Client: What stands out at this site?

Consultant: A loop tyrosine surrounded by acidic side chains. The target is a transposase-like Mu C-terminal domain-containing protein from Chloroflexota.

Client: The target sequence is: MLHQHLSRLYATIYSRGEIEVERFCVKQPSMLRGRIAGRLRFYDGSTLEFEEILELQKTRRITKVYYKYHYQHADGTLVFRYDNAPHHPEVPTFPDHLHIEDRVEAAEPPDLSDVLRKIDGLLYPTGQREGTPDKRGGEEDDA

The starting nanobody is: EVQLVESGGGVVQPGGSLRLSCVASRITVSLTIMAWYRQTPGNQRDWLATITRGGRLFYADSVKGRFTVSRDNAKNTVYLQMNSLRPEDTALYYCRDFSRGYWGQGTLVTVSS

Predicted complex (target, then binder):
Amino acid sequence: MLHQHLSRLYATIYSRGEIEVERFCVKQPSMLRGRIAGRLRFYDGSTLEFEEILELQKTRRITKVYYKYHYQHADGTLVFRYDNAPHHPEVPTFPDHLHIEDRVEAAEPPDLSDVLRKIDGLLYPTGQREGTPDKRGGEEDDA
Amino acid sequence: EVQLVESGGGVVQPGGSLRLSCVASRITVSLTIMAWYRQTPGNQRDWLATITRGGRLFYADSVKGRFTVSRDNAKNTVYLQMNSLRPEDTALYYCRDFSRGYWGQGTLVTVSS
């Protein structure tokens, strides 16, 4: 169960070019509980710091009982954060919510793939990655 | 067989300046994303700055305003101009092809009185 989740996380991270994994930590204190944390650096110096605490339920379903996906500029200014800390009962998705700069919005709980897709939209508004060697990655080539 | 060769490191007093060079072979610096990193003993490499294919520049807060990245395409070379150096800038400095993950061997900068 946890192994499949980890394999999906690795595949998700490495399907994207131009990411440095600065930290990746996995702890499994019991058969029923796991913690995954990491920090990813993007080419513009922005970072994604993420943490997930997973719990295997009696139904054999994995529940993400805690998560934080914190994306910031190189200067430390928050761009967005998904988390489920119970501080915003005003949002319809409580405790799940999204911080965007200085606002809090309703959000369904994301996975890392959703978060990376959101970051891709910010980094590659033309849909082309800076680090890919293929022809589509050349839109920002020197003129 | 890609090679990135850094040079220009040395010993300098606080407040001084150095210019590092990164000469590339078997890659074209204007067709990839180039970055500068530094490393102190016992720590991981820290990102400092990036220059994109199109020449956009990004800097870590710790060096913004003091360090400047530039590129000379004719010489296939990326530069790091370091001004107002501090003892905390003492490190081994690396250039990197961020797109493909290649690293140079590094050049040592020592800032001390």
């Amino acid at each position: 169960m946890l192994h499949q989740h980890l394999s999906r996380l690795y595949a998700t991270i490495y399907s994207r070019g131009e990411i440095e994994v600065e930290r990746f930590c996995v702890k499994q204190p019991s058969m029923l509980r796991g913690r995954i944390a990491g920090r990813l650096r993007f080419y513009d110096g922005s970072t994604l710091e993420f943490e997930e605490i997973l719990e295997l339920q009696k139904t054999r379903r994995i529940t993400k009982v805690y998560y934080k996906y914190h994306y910031q500029h190189a200067d430390g200014t928050l761009v967005f954060r998904y988390d489920n800390a119970p501080h915003h009962p005003e949002v319809p998705t409580f405790p799940d919510h999204l911080h965007i700069e200085d606002r809090v919005e309703a959000a369904e709980p994301p996975d890392l793939s959703d978060v990376l897709r959101k970051i891709d939209g910010l980094l590659y508004p033309t849909g082309q990655r800076e680090g890919t060697p293929d022809k589509r990655g050349g839109e920002e080539d020197d003129a | 067989e890609v090679q990135l060769v850094e040079s220009g490191g040395g010993v300098v007093q606080p407040g001084g300046s150095l210019r590092l060079s990164c000469v590339a072979s078997r890659i074209t610096v204007s067709l990839t994303i180039m970055a500068w990193y530094r490393q102190t003993p016992g720590n991981q490499r820290d990102w400092l700055a990036t220059i994109t294919r199109g020449g956009r520049l990004f800097y870590a807060d710790s060096v913004k305003g003091r360090f400047t990245v530039s590129r000379d395409n004719a010489k296939n070379t990326v530069y790091l101009q370091m001004n107002s150096l501090r003892p905390e800038d003492t490190a081994l400095y690396y250039c990197r092809d961020f797109s493909r993950g290649y690293w140079g061997q590094g050049t040592l900068v020592t800032v001390s009185s």

Consultant: All structures and binding effects here are computed, not measured. Numbering runs sequentially along each chain, without an antibody scheme, and replacements are always in the binder.

Client: Take R to Q at position 53 and F to G at position 98. R53 hydrogen-bonds to the target's E130 backbone, while F98, in CDR3, rests against target E18, F42 and Y43. Does this variant attach better?

Consultant: No, it is predicted to attach far less well. No reliable binding pose emerges. Stripping away the ring plausibly empties part of the interface, though either replacement could contribute.

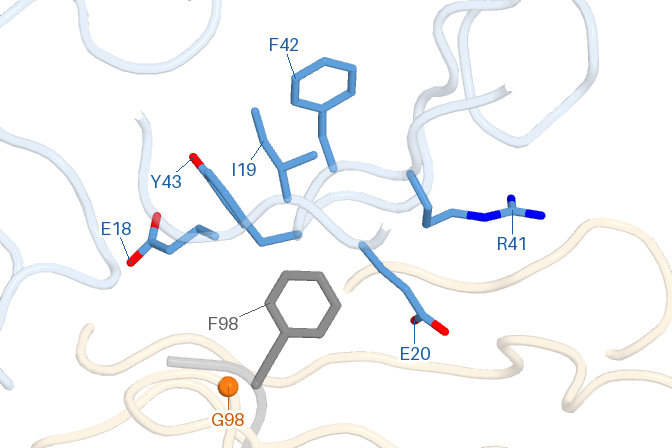
F to G at position 98, overlaid on the parent pose, with the old side chain gray, the new residue orange, and target residues including E18, F42 and Y43 blue. In every panel, a dashed line is a polar contact in that particular model; some don't hold up in repeat predictions, and the text doesn't count them.

Client: Which way does affinity move with G to H at position 54 and F to K at position 58? In CDR2, G54 has no stable contact, and F58 lies against target Y43 and D44.

Consultant: Sharply downward in the prediction, with no dependable pose. Lysine may be a poor substitute for a ring, even beside an acid.

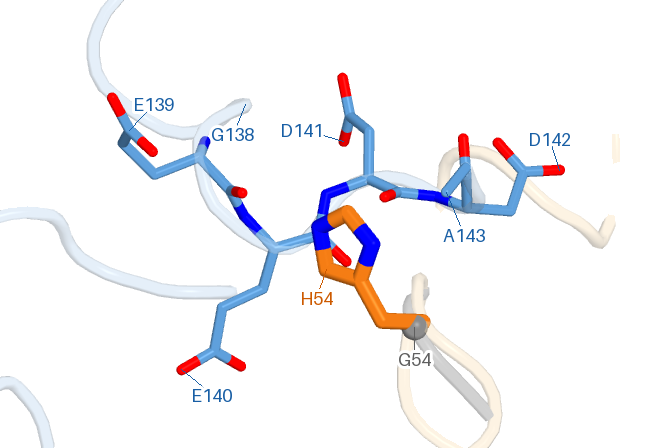
G to H at position 54, overlaid on the parent pose near target G138 to A143.

Client: What would you expect from R to P at position 53 and R to N at position 100? Only R53 holds the target steadily, at E130.

Consultant: Probably weaker binding. The pose is uncertain, though proline could constrain CDR2 awkwardly.

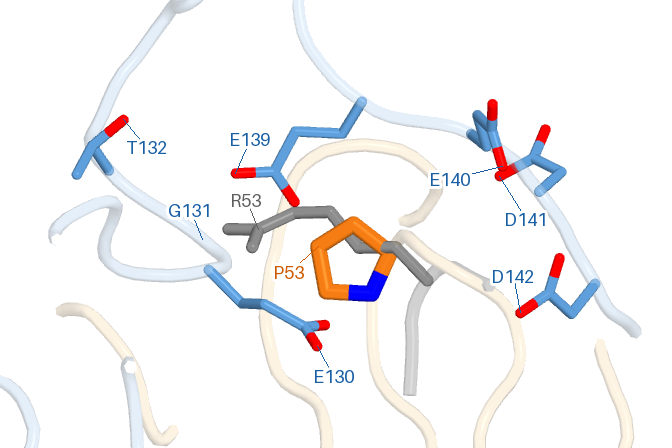
R to P at position 53, with target E130, G131 and T132.

Client: Do F to M at position 58 and F to L at position 98 make the binder less effective? Both rings touch target Y43.

Consultant: Yes, far less effective, as modelled. No clear pose results. Both replacements are hydrophobic, which suggests that shape or aromatic character matters at one position or both.

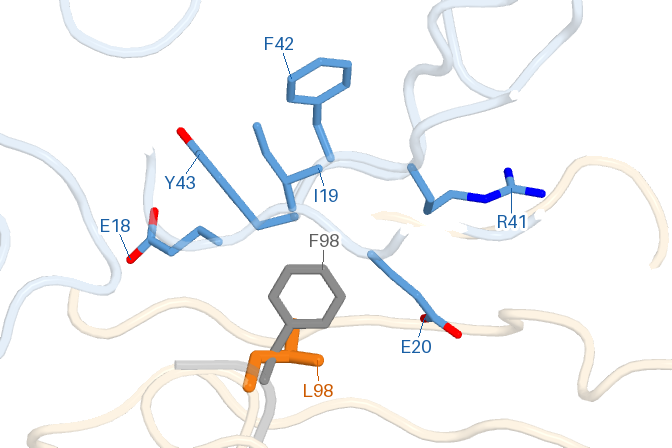
F to L at position 98, overlaid on the parent pose near target F42 and Y43.

Client: How does F to K at position 58 with R to H at position 96 fare against the parent sequence? F58 meets target Y43 and D44; R96 forms a salt bridge with target E20.

Consultant: It is predicted to fare worse. Its placement is unresolved, but histidine, shorter and mostly neutral, would be unlikely to preserve that bridge.

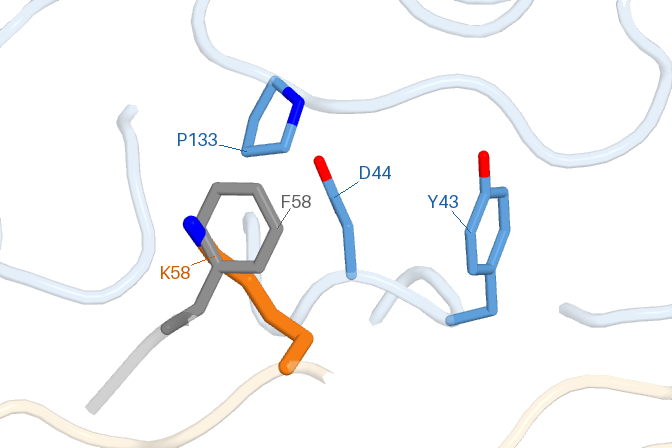
F to K at position 58, with target Y43, D44 and P133.

Client: Is attachment better after T to L at position 52 and F to K at position 98? T52 touches target Y43 and E130, and F98 touches target E18, F42 and Y43.

Consultant: No, predicted attachment is much poorer, and the contacts cannot be trusted. Crowding at 52 or losing the ring could be responsible.

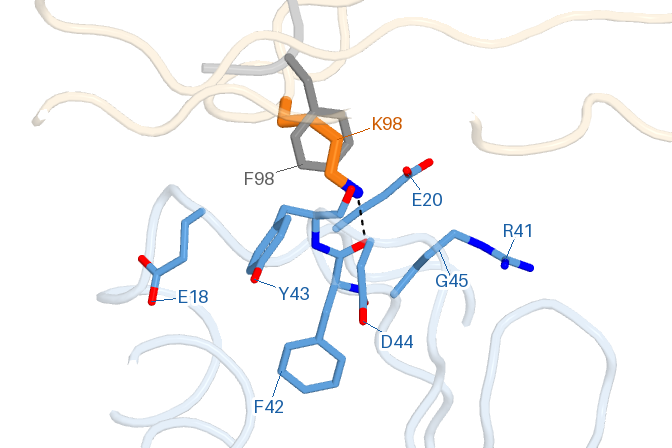
F to K at position 98, with target E18, E20 and Y43.

Client: Where does affinity go with S to R at position 30 and F to Y at position 98? S30 has no regular partner; F98 occupies that same target patch.

Consultant: Steeply downward, by computation, without a settled pose. The patch may lack room for an extra hydroxyl, but the arginine's effect cannot be separated out.

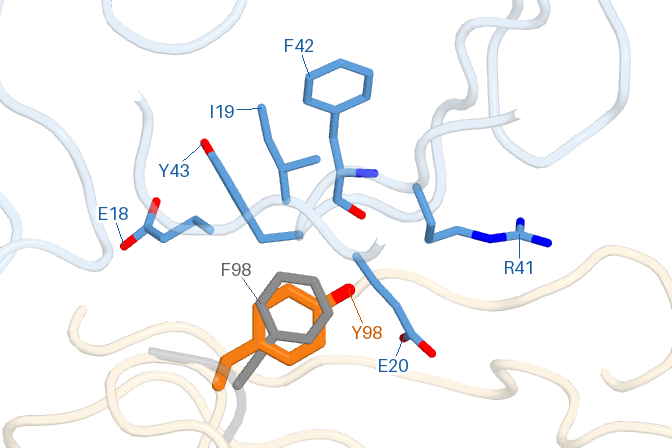
F to Y at position 98, overlaid on the parent pose near target E18, F42 and Y43.

Client: What should I expect from I to V at position 33 and F to Y at position 58? I33, in CDR1, leans on target E18 and Y43, and F58 on target Y43 and D44.

Consultant: Probably weaker binding. Both changes are conservative, yet no convincing pose remains, hinting at a close fit around target Y43.

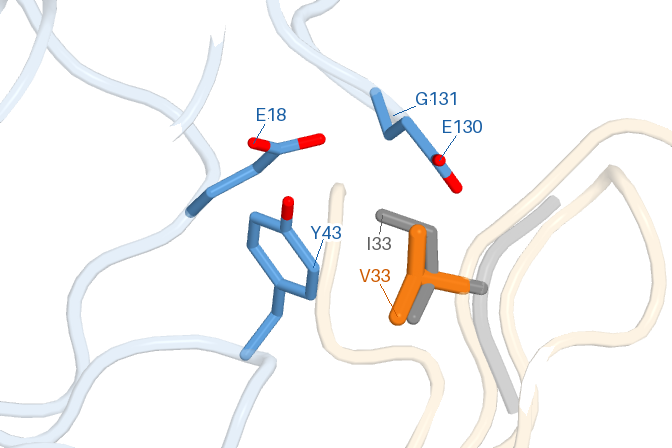
I to V at position 33, with target E18 and Y43.

Client: Do I to R at position 33 and R to L at position 100 make it less effective? I33 contacts target E18 and Y43; R100 has no lasting contact.

Consultant: Yes, much less effective in the prediction. The geometry is unclear, but nearby acids may not compensate for losing a compact hydrophobic side chain.

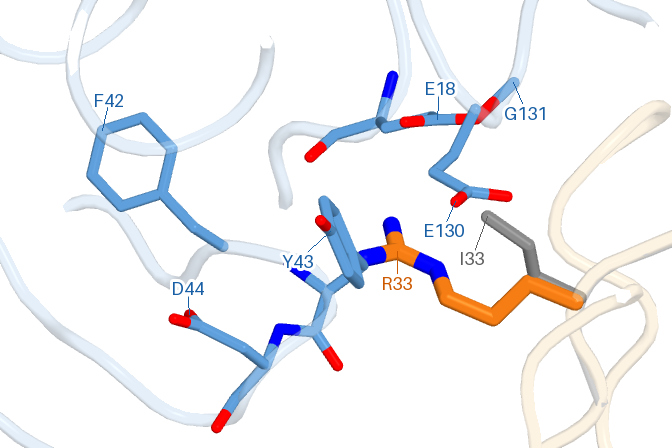
I to R at position 33, overlaid on the parent pose near target E18, Y43 and E130.

Client: How does L to V at position 31 with T to I at position 52 fare? L31 makes no consistent contact, while T52 sits against target Y43 and E130.

Consultant: Worse, as computed, with no trustworthy pose. Isoleucine, like leucine, may be too large at 52.

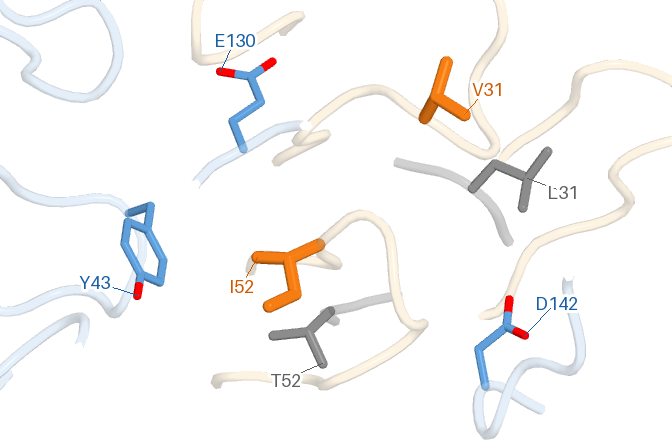
T to I at position 52 and L to V at position 31, with target Y43, E130 and D142.

Client: Does it attach better with L to Y at position 31 and R to P at position 96? Only R96 has a steady partner, target E20.

Consultant: No, it is expected to attach less well. The pose is doubtful; proline cannot form the salt bridge and might also distort the base of CDR3.

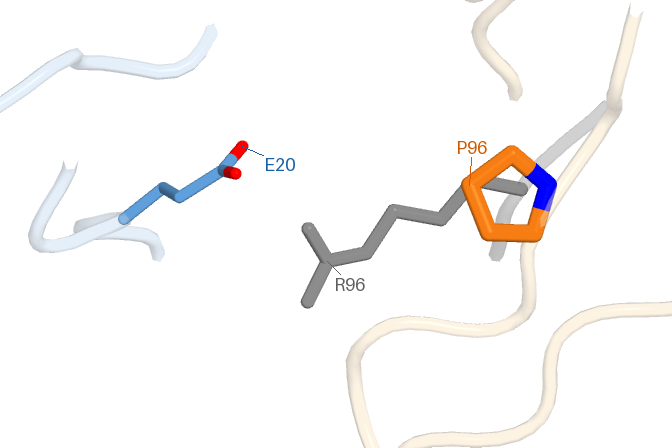
R to P at position 96, overlaid on the parent pose near target E20.

Client: Which way does affinity move with I to N at position 33 and R to K at position 100? Again, only I33 is engaged, with target E18 and Y43.

Consultant: Far downward, the prediction says, so the starting design remains the parent sequence. No firm pose appears, but polar asparagine would plausibly cover the target tyrosine poorly.

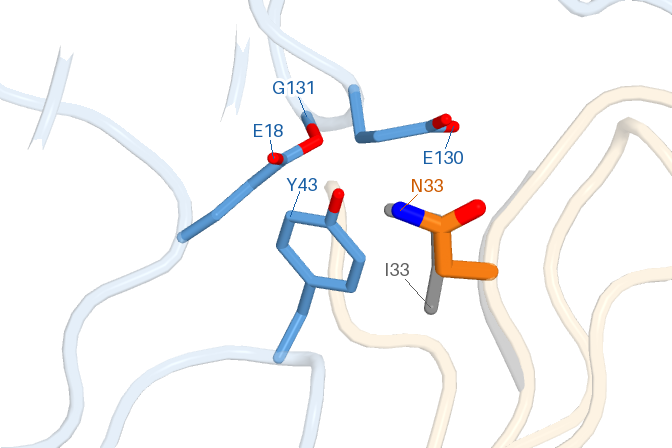
I to N at position 33, overlaid on the parent pose near target E18 and Y43.

Client: What would you expect from G to R at position 54 and R to K at position 56? G54 lacks a stable contact, and R56 only grazes target Y43.

Consultant: Probably stronger binding, and this becomes the parent sequence. R54 hydrogen-bonds to the target's D141 backbone and touches its D142, with which K56 forms a salt bridge. Binder S99 gains a hydrogen bond to target E18, while binder Y37 and R53 lose theirs to E20 and E130. Engaging the acidic tail may explain the gain, though neither replacement earns credit alone.

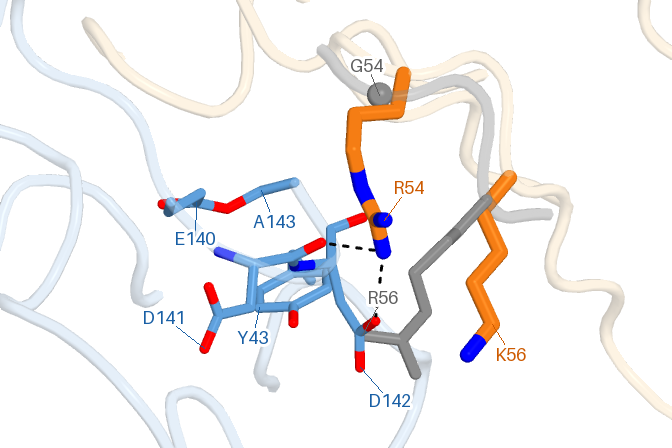
G to R at position 54 and R to K at position 56, with target Y43, D141 and D142.

Client: Do T to V at position 52 and S to G at position 99 make that parent less effective? T52 now touches target Y43, D142 and A143 and hydrogen-bonds to the D142 backbone; S99 bonds to target E18.

Consultant: No, it is modelled as more effective, and both carry forward. V52 keeps only the Y43 contact, and the G99 backbone hydrogen-bonds to target E20. Binder Y37 bonds to target E22 and R54 meets target D134, while R96 loses some packing against E20. Valine offers a nonpolar surface at threonine's size, and glycine may let CDR3 turn toward E20.

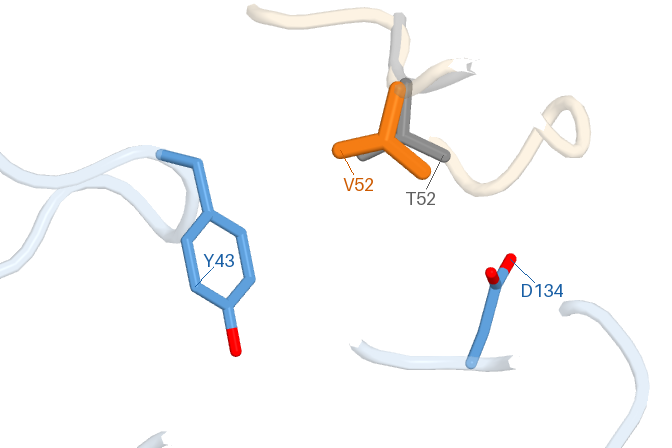
T to V at position 52, with the old binder overlaid on the new pose near target Y43 and D134.

Client: How does L to F at position 31 with R to A at position 53 fare? L31 is still unengaged, and R53 now forms a salt bridge with target E18.

Consultant: Better, as predicted, making it the new parent sequence. The pose shifts: F31 settles against target P133, while A53 touches target G131 and hydrogen-bonds to E130, backbone to backbone. Binder I33 also reaches G131, and R54 leaves D134. Aromatic rings pair well with proline, and the small alanine may let this target loop come closer.

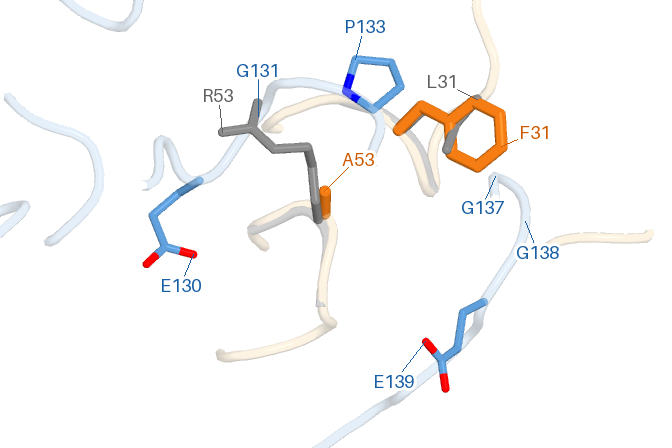
R to A at position 53 and L to F at position 31, with the old binder overlaid on the new pose near target E130, G131 and P133.

Client: Is attachment better after V to L at position 52 and R to N at position 54? V52 contacts target Y43 and E130; R54 now has no steady partner.

Consultant: No, predicted attachment is weaker. In a shifted pose, L52 retains Y43, N54 brushes E130 and binder R100 reaches target P133, but A53 loses its backbone bond. The longer leucine may push the loops apart, although the asparagine could contribute too.

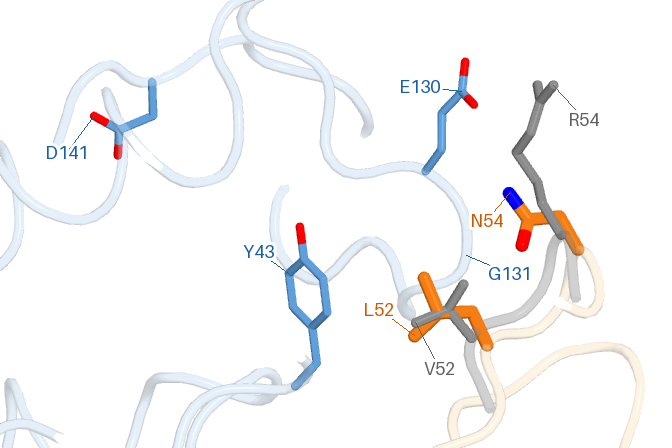
V to L at position 52 and R to N at position 54, with target Y43, E130 and G131.

Client: Which design is best overall?

Consultant: The one carrying F31, V52, A53, R54, K56 and G99, which is predicted to bind far better than the start, in a confidently modelled pose: EVQLVESGGGVVQPGGSLRLSCVASRITVSFTIMAWYRQTPGNQRDWLATIVARGKLFYADSVKGRFTVSRDNAKNTVYLQMNSLRPEDTALYYCRDFGRGYWGQGTLVTVSS

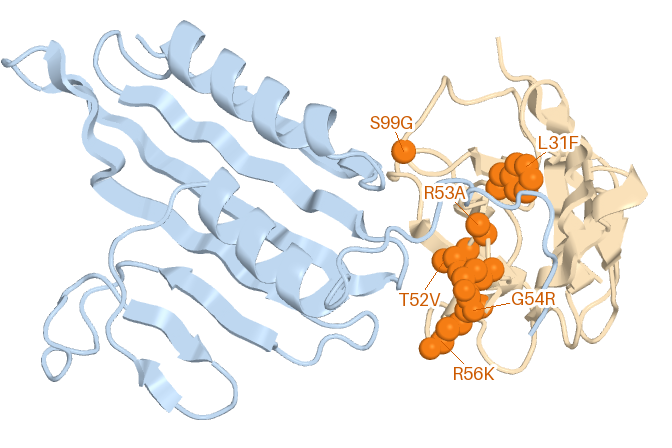
The final complex, with the target pale blue, the binder pale orange, and side chains that differ from the start as orange spheres.

Client: What does this target want from a binder?

Consultant: The predictions favor a close, largely hydrophobic collar around target Y43: isoleucine at 33, valine at 52 and phenylalanines at 58 and 98, with T50 bonding to its backbone. Binder R96 and the G99 backbone hold target E20. The framework participates too, with W47 against target R41, D44, G45 and A74, and with Y37 and Q44 bonding to target E22 and R39.

For the target loop from E130 to P133, they favor phenylalanine at 31 together with alanine at 53. Binder R54 and K56 are favored as a pair, although their tail contacts do not persist in the final model.

They disfavor variants that replace I33, F58, R96 or F98, even conservatively, or put anything larger than valine at 52. Since every variant pairs two replacements, these single-position preferences remain inferences.